# Mutating a minibinder against a Methanobrevibacter HEPN domain protein

Target, a HEPN domain protein from Methanobrevibacter: MNMDEVNGYMDLAVEELSMAQILFDAGKYRGSVTHSYYAMFDAAKALLLMHDFVSKKHDTILTQFSKDYVLEDDFSQDIYQHYSDAKKLRRKSSYDFTVNFNKQEALDCLVHAEEFIAEARRFL

Starting minibinder: QEERKKELEAEIDVIKALLQILQAEYRAIRQSGDKSEAAKAERQQLAAQAKALVEQNRQVRKELEAAQ

Computed backbone of the complex, before any changes:
Amino acid sequence: MNMDEVNGYMDLAVEELSMAQILFDAGKYRGSVTHSYYAMFDAAKALLLMHDFVSKKHDTILTQFSKDYVLEDDFSQDIYQHYSDAKKLRRKSSYDFTVNFNKQEALDCLVHAEEFIAEARRFL
Amino acid sequence: QEERKKELEAEIDVIKALLQILQAEYRAIRQSGDKSEAAKAERQQLAAQAKALVEQNRQVRKELEAAQ
Repeated sequence: MNMDEVNGYMDLAVEELSMAQILFDAGKYRGSVTHSYYAMFDAAKALLLMHDFVSKKHDTILTQFSKDYVLEDDFSQDIYQHYSDAKKLRRKSSYDFTVNFNKQEALDCLVHAEEFIAEARRFL
Repeated sequence: QEERKKELEAEIDVIKALLQILQAEYRAIRQSGDKSEAAKAERQQLAAQAKALVEQNRQVRKELEAAQ
């Protein structure tokens, strides 16, 4: 029924991943990490919408995603951990504008976001 | 030379600043929650502009390397 809206969130996740790649290619690693996180956040929102759950709060989405897909289904724990770790990195950089990321850290986040989206697609 | 090198470095700085502006505008639209087709088109235009700036940045950096 709401598959158009679910697909809309997945399209947004892919769009965020594209922005992460663009910024990574430009050496803007902080921006790349930020968009890599949002790619995973949007994919998580898409999956939670499959369960009619909606929230704008980052902590709420992460917690509910863990319950619905990791605990009560078979979403990979390792791939979920990528999303959890990226949220912590984004929060840290929001507190301290002097926090910077090197190329490898940004690349890892980008790859993790790709893996998260691929895993999320298994449930659609 | 040294003067050309400084011009290219300045151009790279301008491109980075423009990318930051485009990223901020993209993020603002996303955070507004606007799901309209107009908002989607605007985000996609911002992404296309960012991609073009990245290509320009690559070309400027290549010229900078050749000038060193």

All structures and outcomes here are computed predictions, and none has been checked by experiment.

## Step 1

Q: What happens when the starting binder takes Gln20→Met, Gln23→Leu, Arg30→Gln and Arg43→Tyr?

A: The modelled interface deteriorates sharply, leaving no reliable pose. In the starting binder, Arg30 on helix 1 forms salt bridges with target Glu16 and Asp42, and Arg43 on helix 2 pairs with target Glu15. Binder Gln23 hydrogen-bonds to target His35, while Gln20 only grazes target Lys28. Losing the charge pairs and hydrogen bond probably explains the result. The starting design remains the current lead.

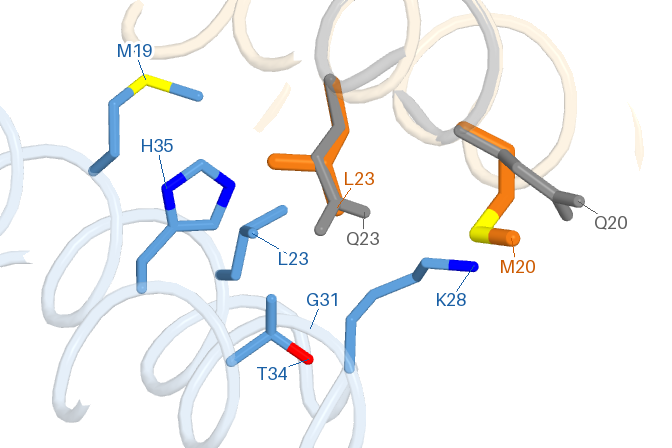
Gln23→Leu and Gln20→Met laid onto the earlier pose, with old side chains gray, new ones orange and target residues, including Leu23, Lys28 and His35, blue. Dashes in these pictures mark polar contacts in a single prediction; only those that persist from model to model count as bonds in the text.

## Step 2

Q: How do Arg30→Asp, Arg43→Met and Lys51→Glu fare together?

A: The variant is predicted to bind far more weakly and is dropped. No dependable pose emerges, but Asp30 would bring negative charge toward target Glu16 and Asp42, and Met43 cannot form a salt bridge with target Glu15. Binder Lys51, which rests against target Ile22, is also replaced.

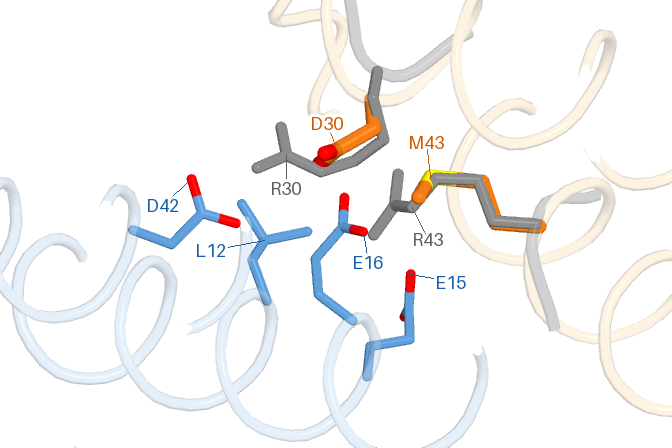
Arg30→Asp and Arg43→Met overlaid on the earlier pose near target Glu15, Glu16 and Asp42.

## Step 3

Q: What about Arg30→Glu, Arg43→Lys and Ala50→Glu?

A: These are predicted to destabilize the complex severely, and the lead stands. Lys43 keeps a positive charge, but Glu30 would face the target's acidic patch, and Glu50 adds charge beside the target's nonpolar Ile22. Without a credible pose, repulsion at binder position 30 is only a likely cause.

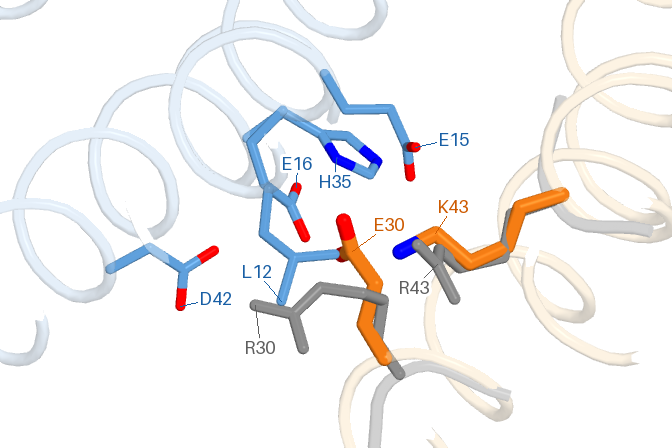
Arg30→Glu and Arg43→Lys on the earlier pose, beside target Glu15, Glu16 and Asp42.

## Step 4

Q: What does Gln23→Asp do alone?

A: The binder is predicted to bind much more tightly, and this becomes the current lead. Like the glutamine, Asp23 sits against target Leu23 and His35 and hydrogen-bonds to the histidine. Binder Arg27 gains contact with target His35, while binder Tyr26 loses contact with target Glu16. A short carboxylate may be a better partner for the histidine, though such small contact changes hardly explain so large a gain.

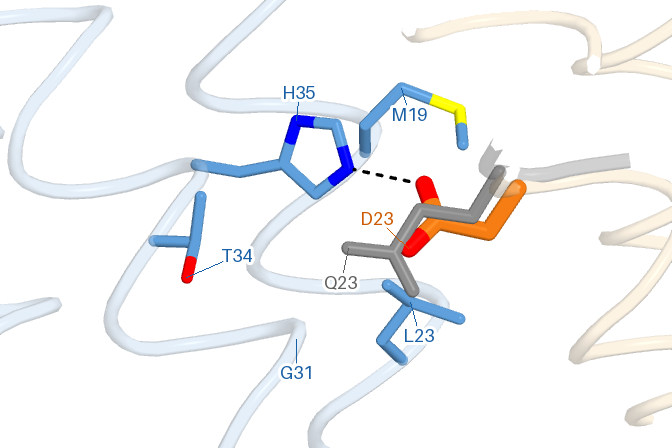
Gln23→Asp among target Met19, Leu23 and His35.

## Step 5

Q: What follows from Arg43→Met, Ala47→Pro and Lys51→Glu, all on helix 2?

A: The modelled interface deteriorates drastically, so the lead is unchanged. The binder cannot be placed with confidence. Met43 gives up the salt bridge to target Glu15, and Pro47, which lacks a backbone NH, may distort the helix near target Met19 and Ile22.

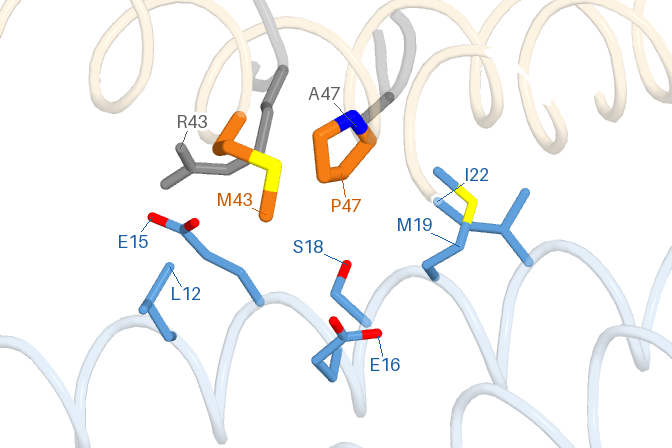
Arg43→Met and Ala47→Pro near target Glu15, Met19 and Ile22.

## Step 6

Q: How does the lead respond to Asp23→Trp, Tyr26→Thr, Lys35→Ile and Val54→Ile?

A: It is predicted to bind far more weakly, with no trustworthy pose, and the mutations are discarded. Trp23 may crowd target His35. Thr26 removes a ring lying across target Glu15, Met19 and His35. In the binder's loop, Ile35 can keep neither the salt bridge to target Glu5 nor the hydrogen bond to target Tyr9. The mild change at binder position 54, beside target Ile22 and Asp25, cannot be judged separately.

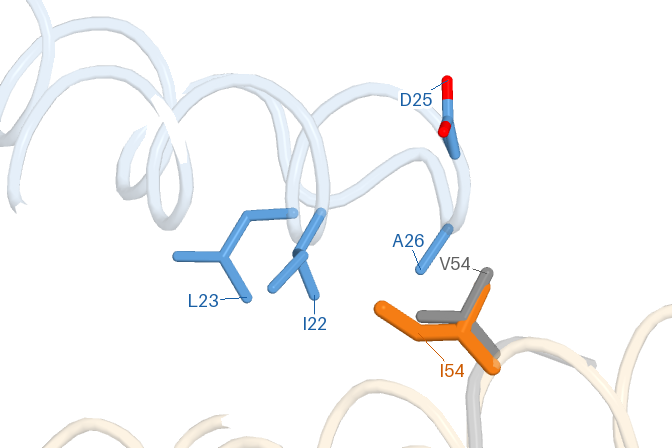
Val54→Ile laid onto the earlier pose beside target Ile22 and Asp25.

## Step 7

Q: What is the effect of Tyr26→Phe, Arg27→Tyr and Lys35→Arg?

A: Predicted binding is essentially unchanged, and the lead stays. Phe26 loses the hydrogen bond to target Glu15 but keeps the ring's packing. Tyr27 retains contact with target Tyr38 while losing target His35. Arg35 preserves the salt bridge to target Glu5 and hydrogen-bonds to its backbone. Gains and losses may simply cancel.

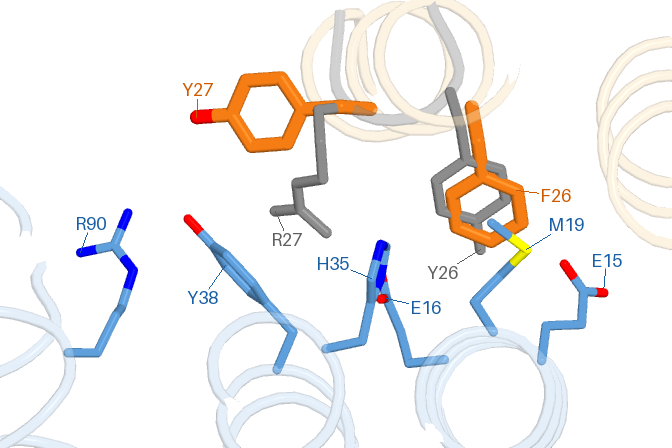
Tyr26→Phe and Arg27→Tyr with target Glu15, Met19, His35 and Tyr38.

## Step 8

Q: And Tyr26→Phe by itself?

A: The modelled interface holds steady, so Tyr26 remains for now. Phenylalanine covers the same target residues, Glu15, Met19 and His35, without the hydrogen bond to Glu15. This suggests that the ring matters more than its hydroxyl.

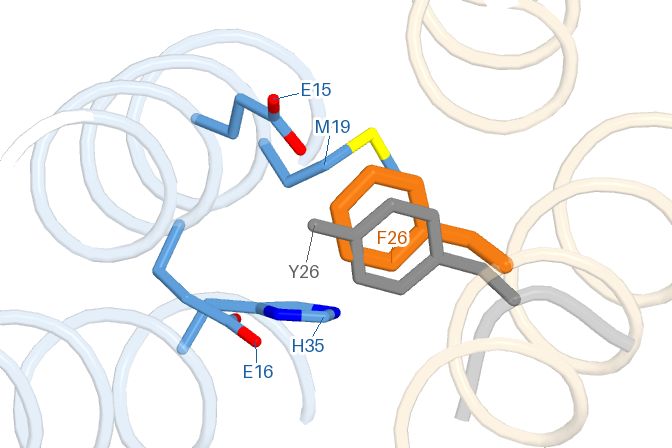
Tyr26→Phe against target Glu15, Glu16, Met19 and His35.

## Step 9

Q: What comes of Asp23→Glu, Arg43→Gln, Ala47→Ser and Lys51→Ser?

A: The set is predicted to destabilize the complex greatly and is not kept. No convincing pose remains. Glu23 holds its charge but may be too long to meet target His35 well, and neutral Gln43 forfeits the salt bridge to target Glu15. The serines offer little to the target's nonpolar Met19 and Ile22.

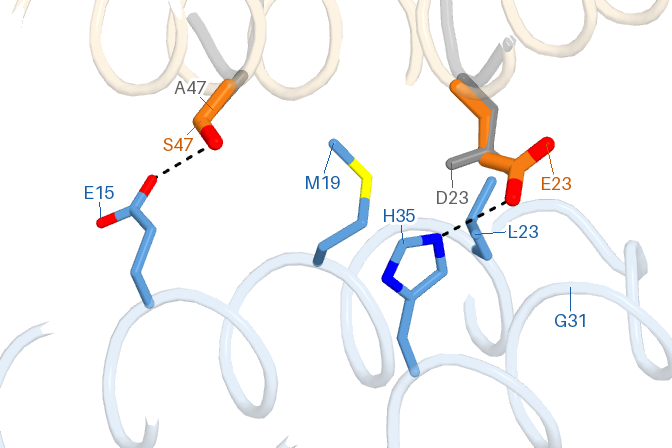
Asp23→Glu and Ala47→Ser near target Glu15, Met19 and His35.

## Step 10

Q: How do Asp23→Thr, Arg27→Phe and Ala47→Ile compare with the current lead?

A: This variant is predicted to bind more weakly, and the lead stands. Thr23 touches target Met19 but loses target Leu23 and the hydrogen bond to His35. Phe27 keeps the arginine's contacts with target His35 and Tyr38, and Ile47 gains packing against target Glu15 and Met19. The missing hydrogen bond to the histidine is the likeliest cost, although binder Lys35 also loses its bond to target Tyr9.

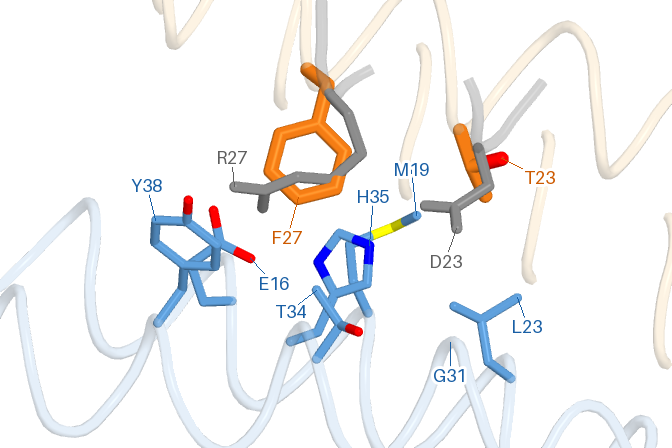
Asp23→Thr and Arg27→Phe around target Met19, Leu23, His35 and Tyr38.

## Step 11

Q: What do Tyr26→Phe, Lys35→Asp and Arg43→Lys do together?

A: The modelled interface deteriorates badly, with no reliable pose, and the variant is dropped. Phe26 alone is neutral in step 8, so suspicion falls on the other mutations. Asp35 could repel target Glu5, and Lys43 may not reproduce the way arginine's broad guanidinium group engages target Glu15.

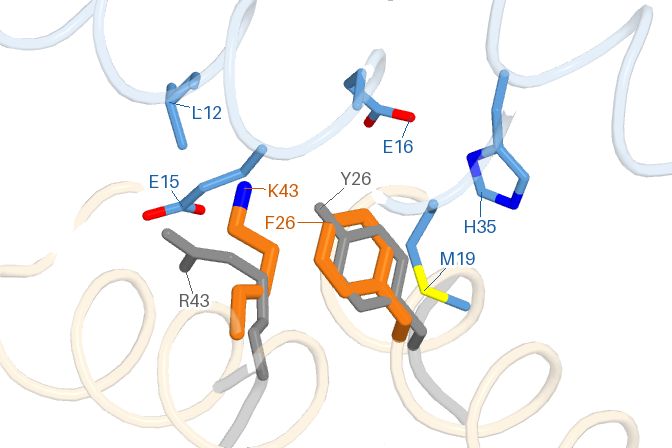
Tyr26→Phe and Arg43→Lys beside target Leu12, Glu15 and Met19.

## Step 12

Q: What results from Gln20→Glu, Arg30→Asn, Ala47→Asn and Lys51→Glu?

A: Much weaker binding is predicted, so none is carried forward. The binder has no well-defined placement. Asn30 would relieve a close approach of like charges with target Lys45, but it surrenders the salt bridges to target Glu16 and Asp42, probably a poor trade. Asn47 also puts a polar group near target Met19.

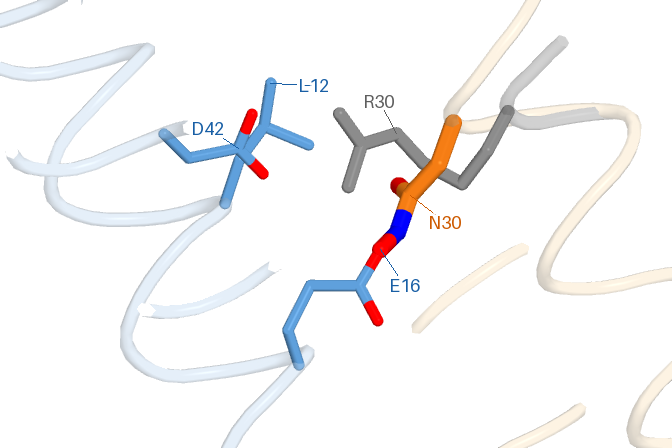
Arg30→Asn near target Leu12, Glu16 and Asp42.

## Step 13

Q: How does the binder fare with Tyr26→Asn, Arg43→Leu, Gln44→Lys and Ala47→Gln?

A: The mutations are predicted to destabilize the complex severely, leaving the lead in place. Asn26 removes the ring over target Met19 and His35, and Leu43 removes the charge facing target Glu15. Lys44 lies near that glutamate, but with no credible pose there is no sign that it can substitute.

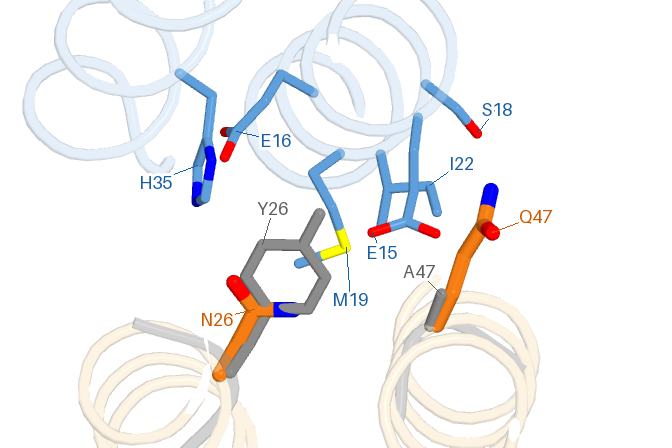
Tyr26→Asn and Ala47→Gln overlaid on the earlier pose near target Glu15, Met19 and His35.

## Step 14

Q: What does the single mutation Ala47→Val do?

A: The modelled interface improves, giving a new current lead. Alanine only brushes target Met19 and Ile22, whereas valine packs against Met19, plausibly filling a nonpolar gap. Binder Tyr26 regains contact with target Glu16. Binder Lys35 loses its hydrogen bond to target Tyr9, so that bond appears dispensable.

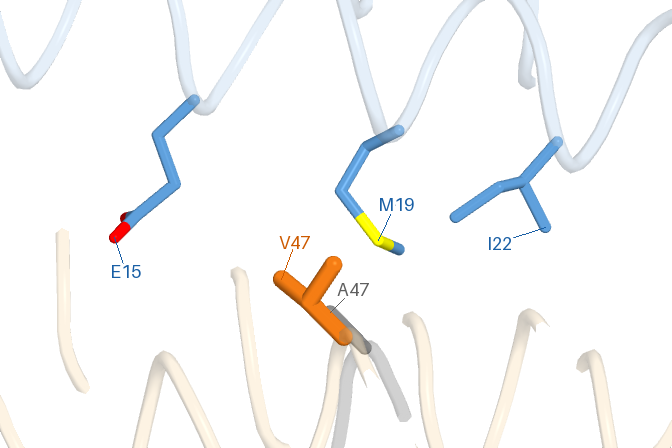
Ala47→Val beside target Glu15, Met19 and Ile22.

## Step 15

Q: What happens with Leu19→Ile, Gln20→Ser, Tyr26→Phe and Arg58→Phe?

A: The variant is predicted to bind more tightly and takes over as the lead. Ser20 hydrogen-bonds to Lys28 in a target loop, which the glutamine scarcely reaches. Ile19 keeps leucine's contact with that lysine, Phe26 keeps the ring's packing, and binder position 58 has no consistent target contact before or after. Binder Arg30 also gains contact with target Tyr38. The new hydrogen bond may help, but no mutation can be credited alone.

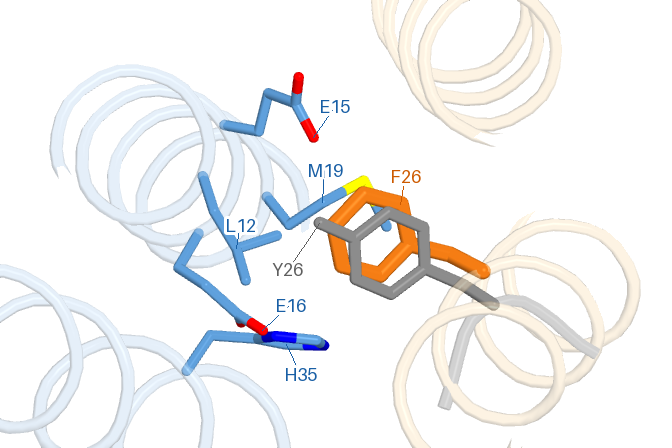
Tyr26→Phe among target Glu15, Glu16, Met19 and His35.

## Step 16

Q: What is the effect of Val47→Leu?

A: Predicted binding stays about level, and Val47 is retained. Leucine reaches target Glu15 and Ser18 as well as Met19, while binder Asp23 loses contact with that methionine. Valine seems already large enough here.

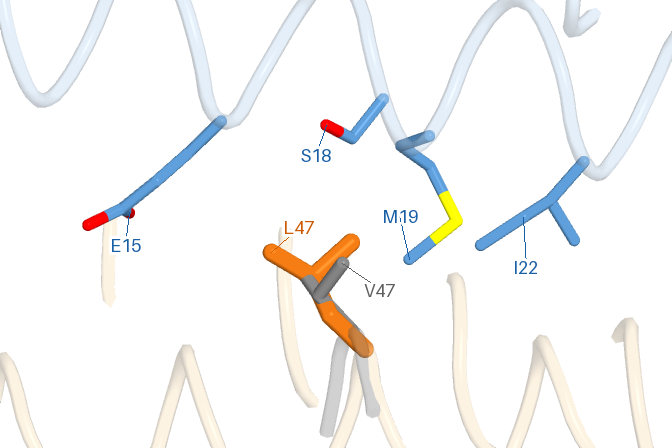
Val47→Leu with target Glu15, Ser18, Met19 and Ile22.

## Step 17

Q: How does Ser20→Glu change the complex?

A: The modelled interface is much the same, so Ser20 stays. Glutamate replaces the hydrogen bond to target Lys28 with a salt bridge, but binder Ile19 loses contact with that lysine. Either polar partner appears to serve about equally well.

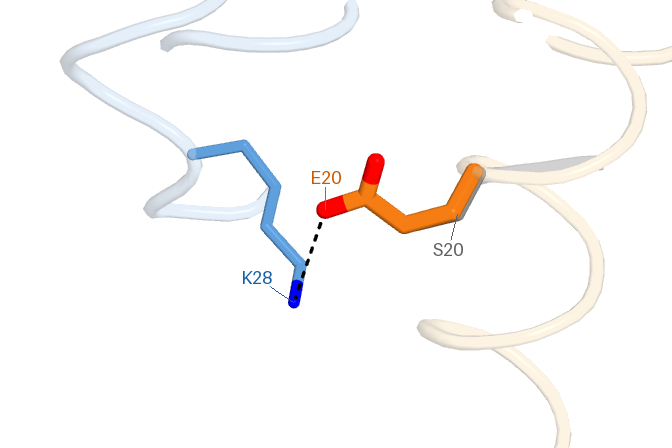
Ser20→Glu next to target Lys28.

## Step 18

Q: What do Phe26→Leu, Arg30→Tyr, Arg43→Leu and Val47→Phe bring?

A: They are predicted to destabilize the complex greatly and are set aside. No dependable pose is found. Replacing both arginines removes the salt bridges to target Glu15, Glu16 and Asp42, which added hydrophobic bulk probably cannot offset. Leu26 also lacks the flat ring, and Phe47 may crowd target Met19.

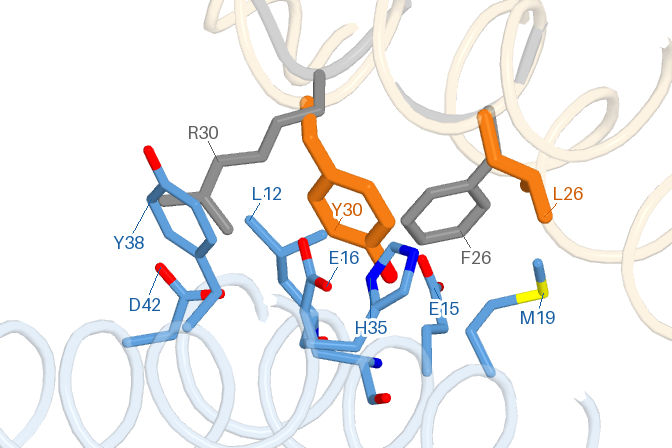
Arg30→Tyr and Phe26→Leu on the earlier pose near target Glu16, Met19, His35 and Asp42.

## Step 19

Q: How do Lys16→Leu, Ala50→Gly and Lys51→Gln fare?

A: Tighter binding is predicted, and this becomes the current lead. Binder Lys16 hardly meets target Ala26 and Lys28, whereas Leu16 packs against both and makes a backbone hydrogen bond to Lys28. Removing a positive charge near that lysine may also help. Gly50 loses most contact with target Ile22, and Gln51 keeps it. Elsewhere, binder Ile19, Leu22 and Val47 gain contact with target Ala26, Met19 and Ser18, respectively. Leu16 is a plausible source of the gain but is not tested alone.

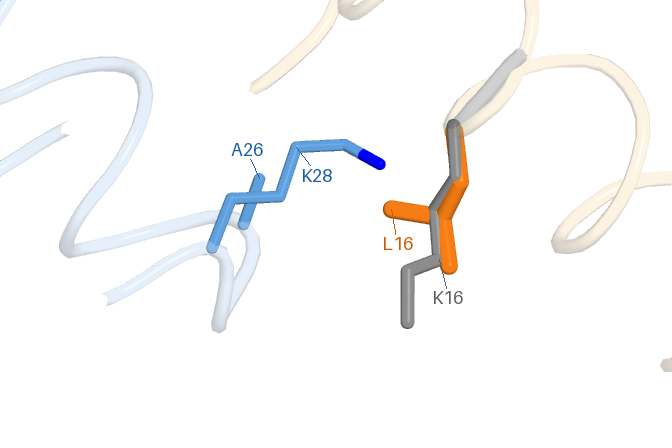
Lys16→Leu beside target Ala26 and Lys28.

## What the predictions favor

The best design comes from step 19 and combines the mutations of steps 4, 14, 15 and 19. It is predicted to bind much more tightly than the starting binder.

Final sequence: QEERKKELEAEIDVILALISILDAEFRAIRQSGDKSEAAKAERQQLVAQGQALVEQNFQVRKELEAAQ

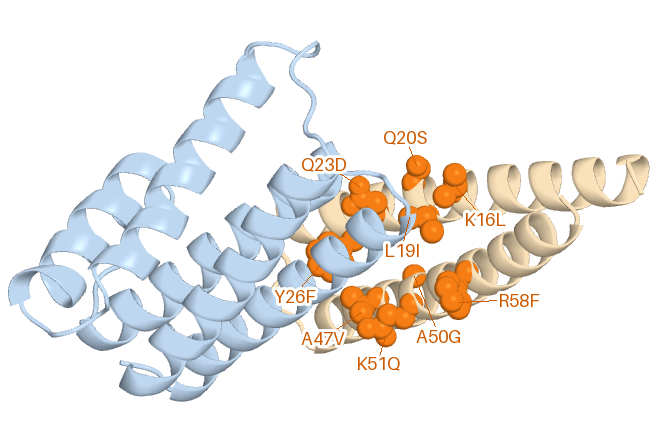
The whole final complex, with the target pale blue, the binder pale orange and side chains that differ from the start as orange spheres.

The predictions favor arginines at binder positions 30 and 43, facing target Glu16, Asp42 and Glu15. Every variant replacing either loses its pose, although each carries other mutations too. Binder position 35 accepts lysine or arginine opposite target Glu5, and binder Lys40 pairs with target Asp11.

At the center, the models favor aspartate at binder position 23, hydrogen-bonded to target His35, which gives the largest single gain. Binder position 26 suits an aromatic ring over target Met19 and His35, and position 47 suits valine or leucine against that methionine. Binder Gln51 and Val54 cover target Ile22. At the target's Lys28 loop, the favored design has nonpolar side chains at binder positions 16 and 19, with serine or glutamate serving at 20.

The predictions argue against acidic or neutral replacements for the binder's charge partners at 30, 35 and 43, against losing the ring at 26 or the hydrogen bond at 23, and against proline within helix 2. These warnings are inferred from combined mutations, so they are less certain than the lessons from single changes.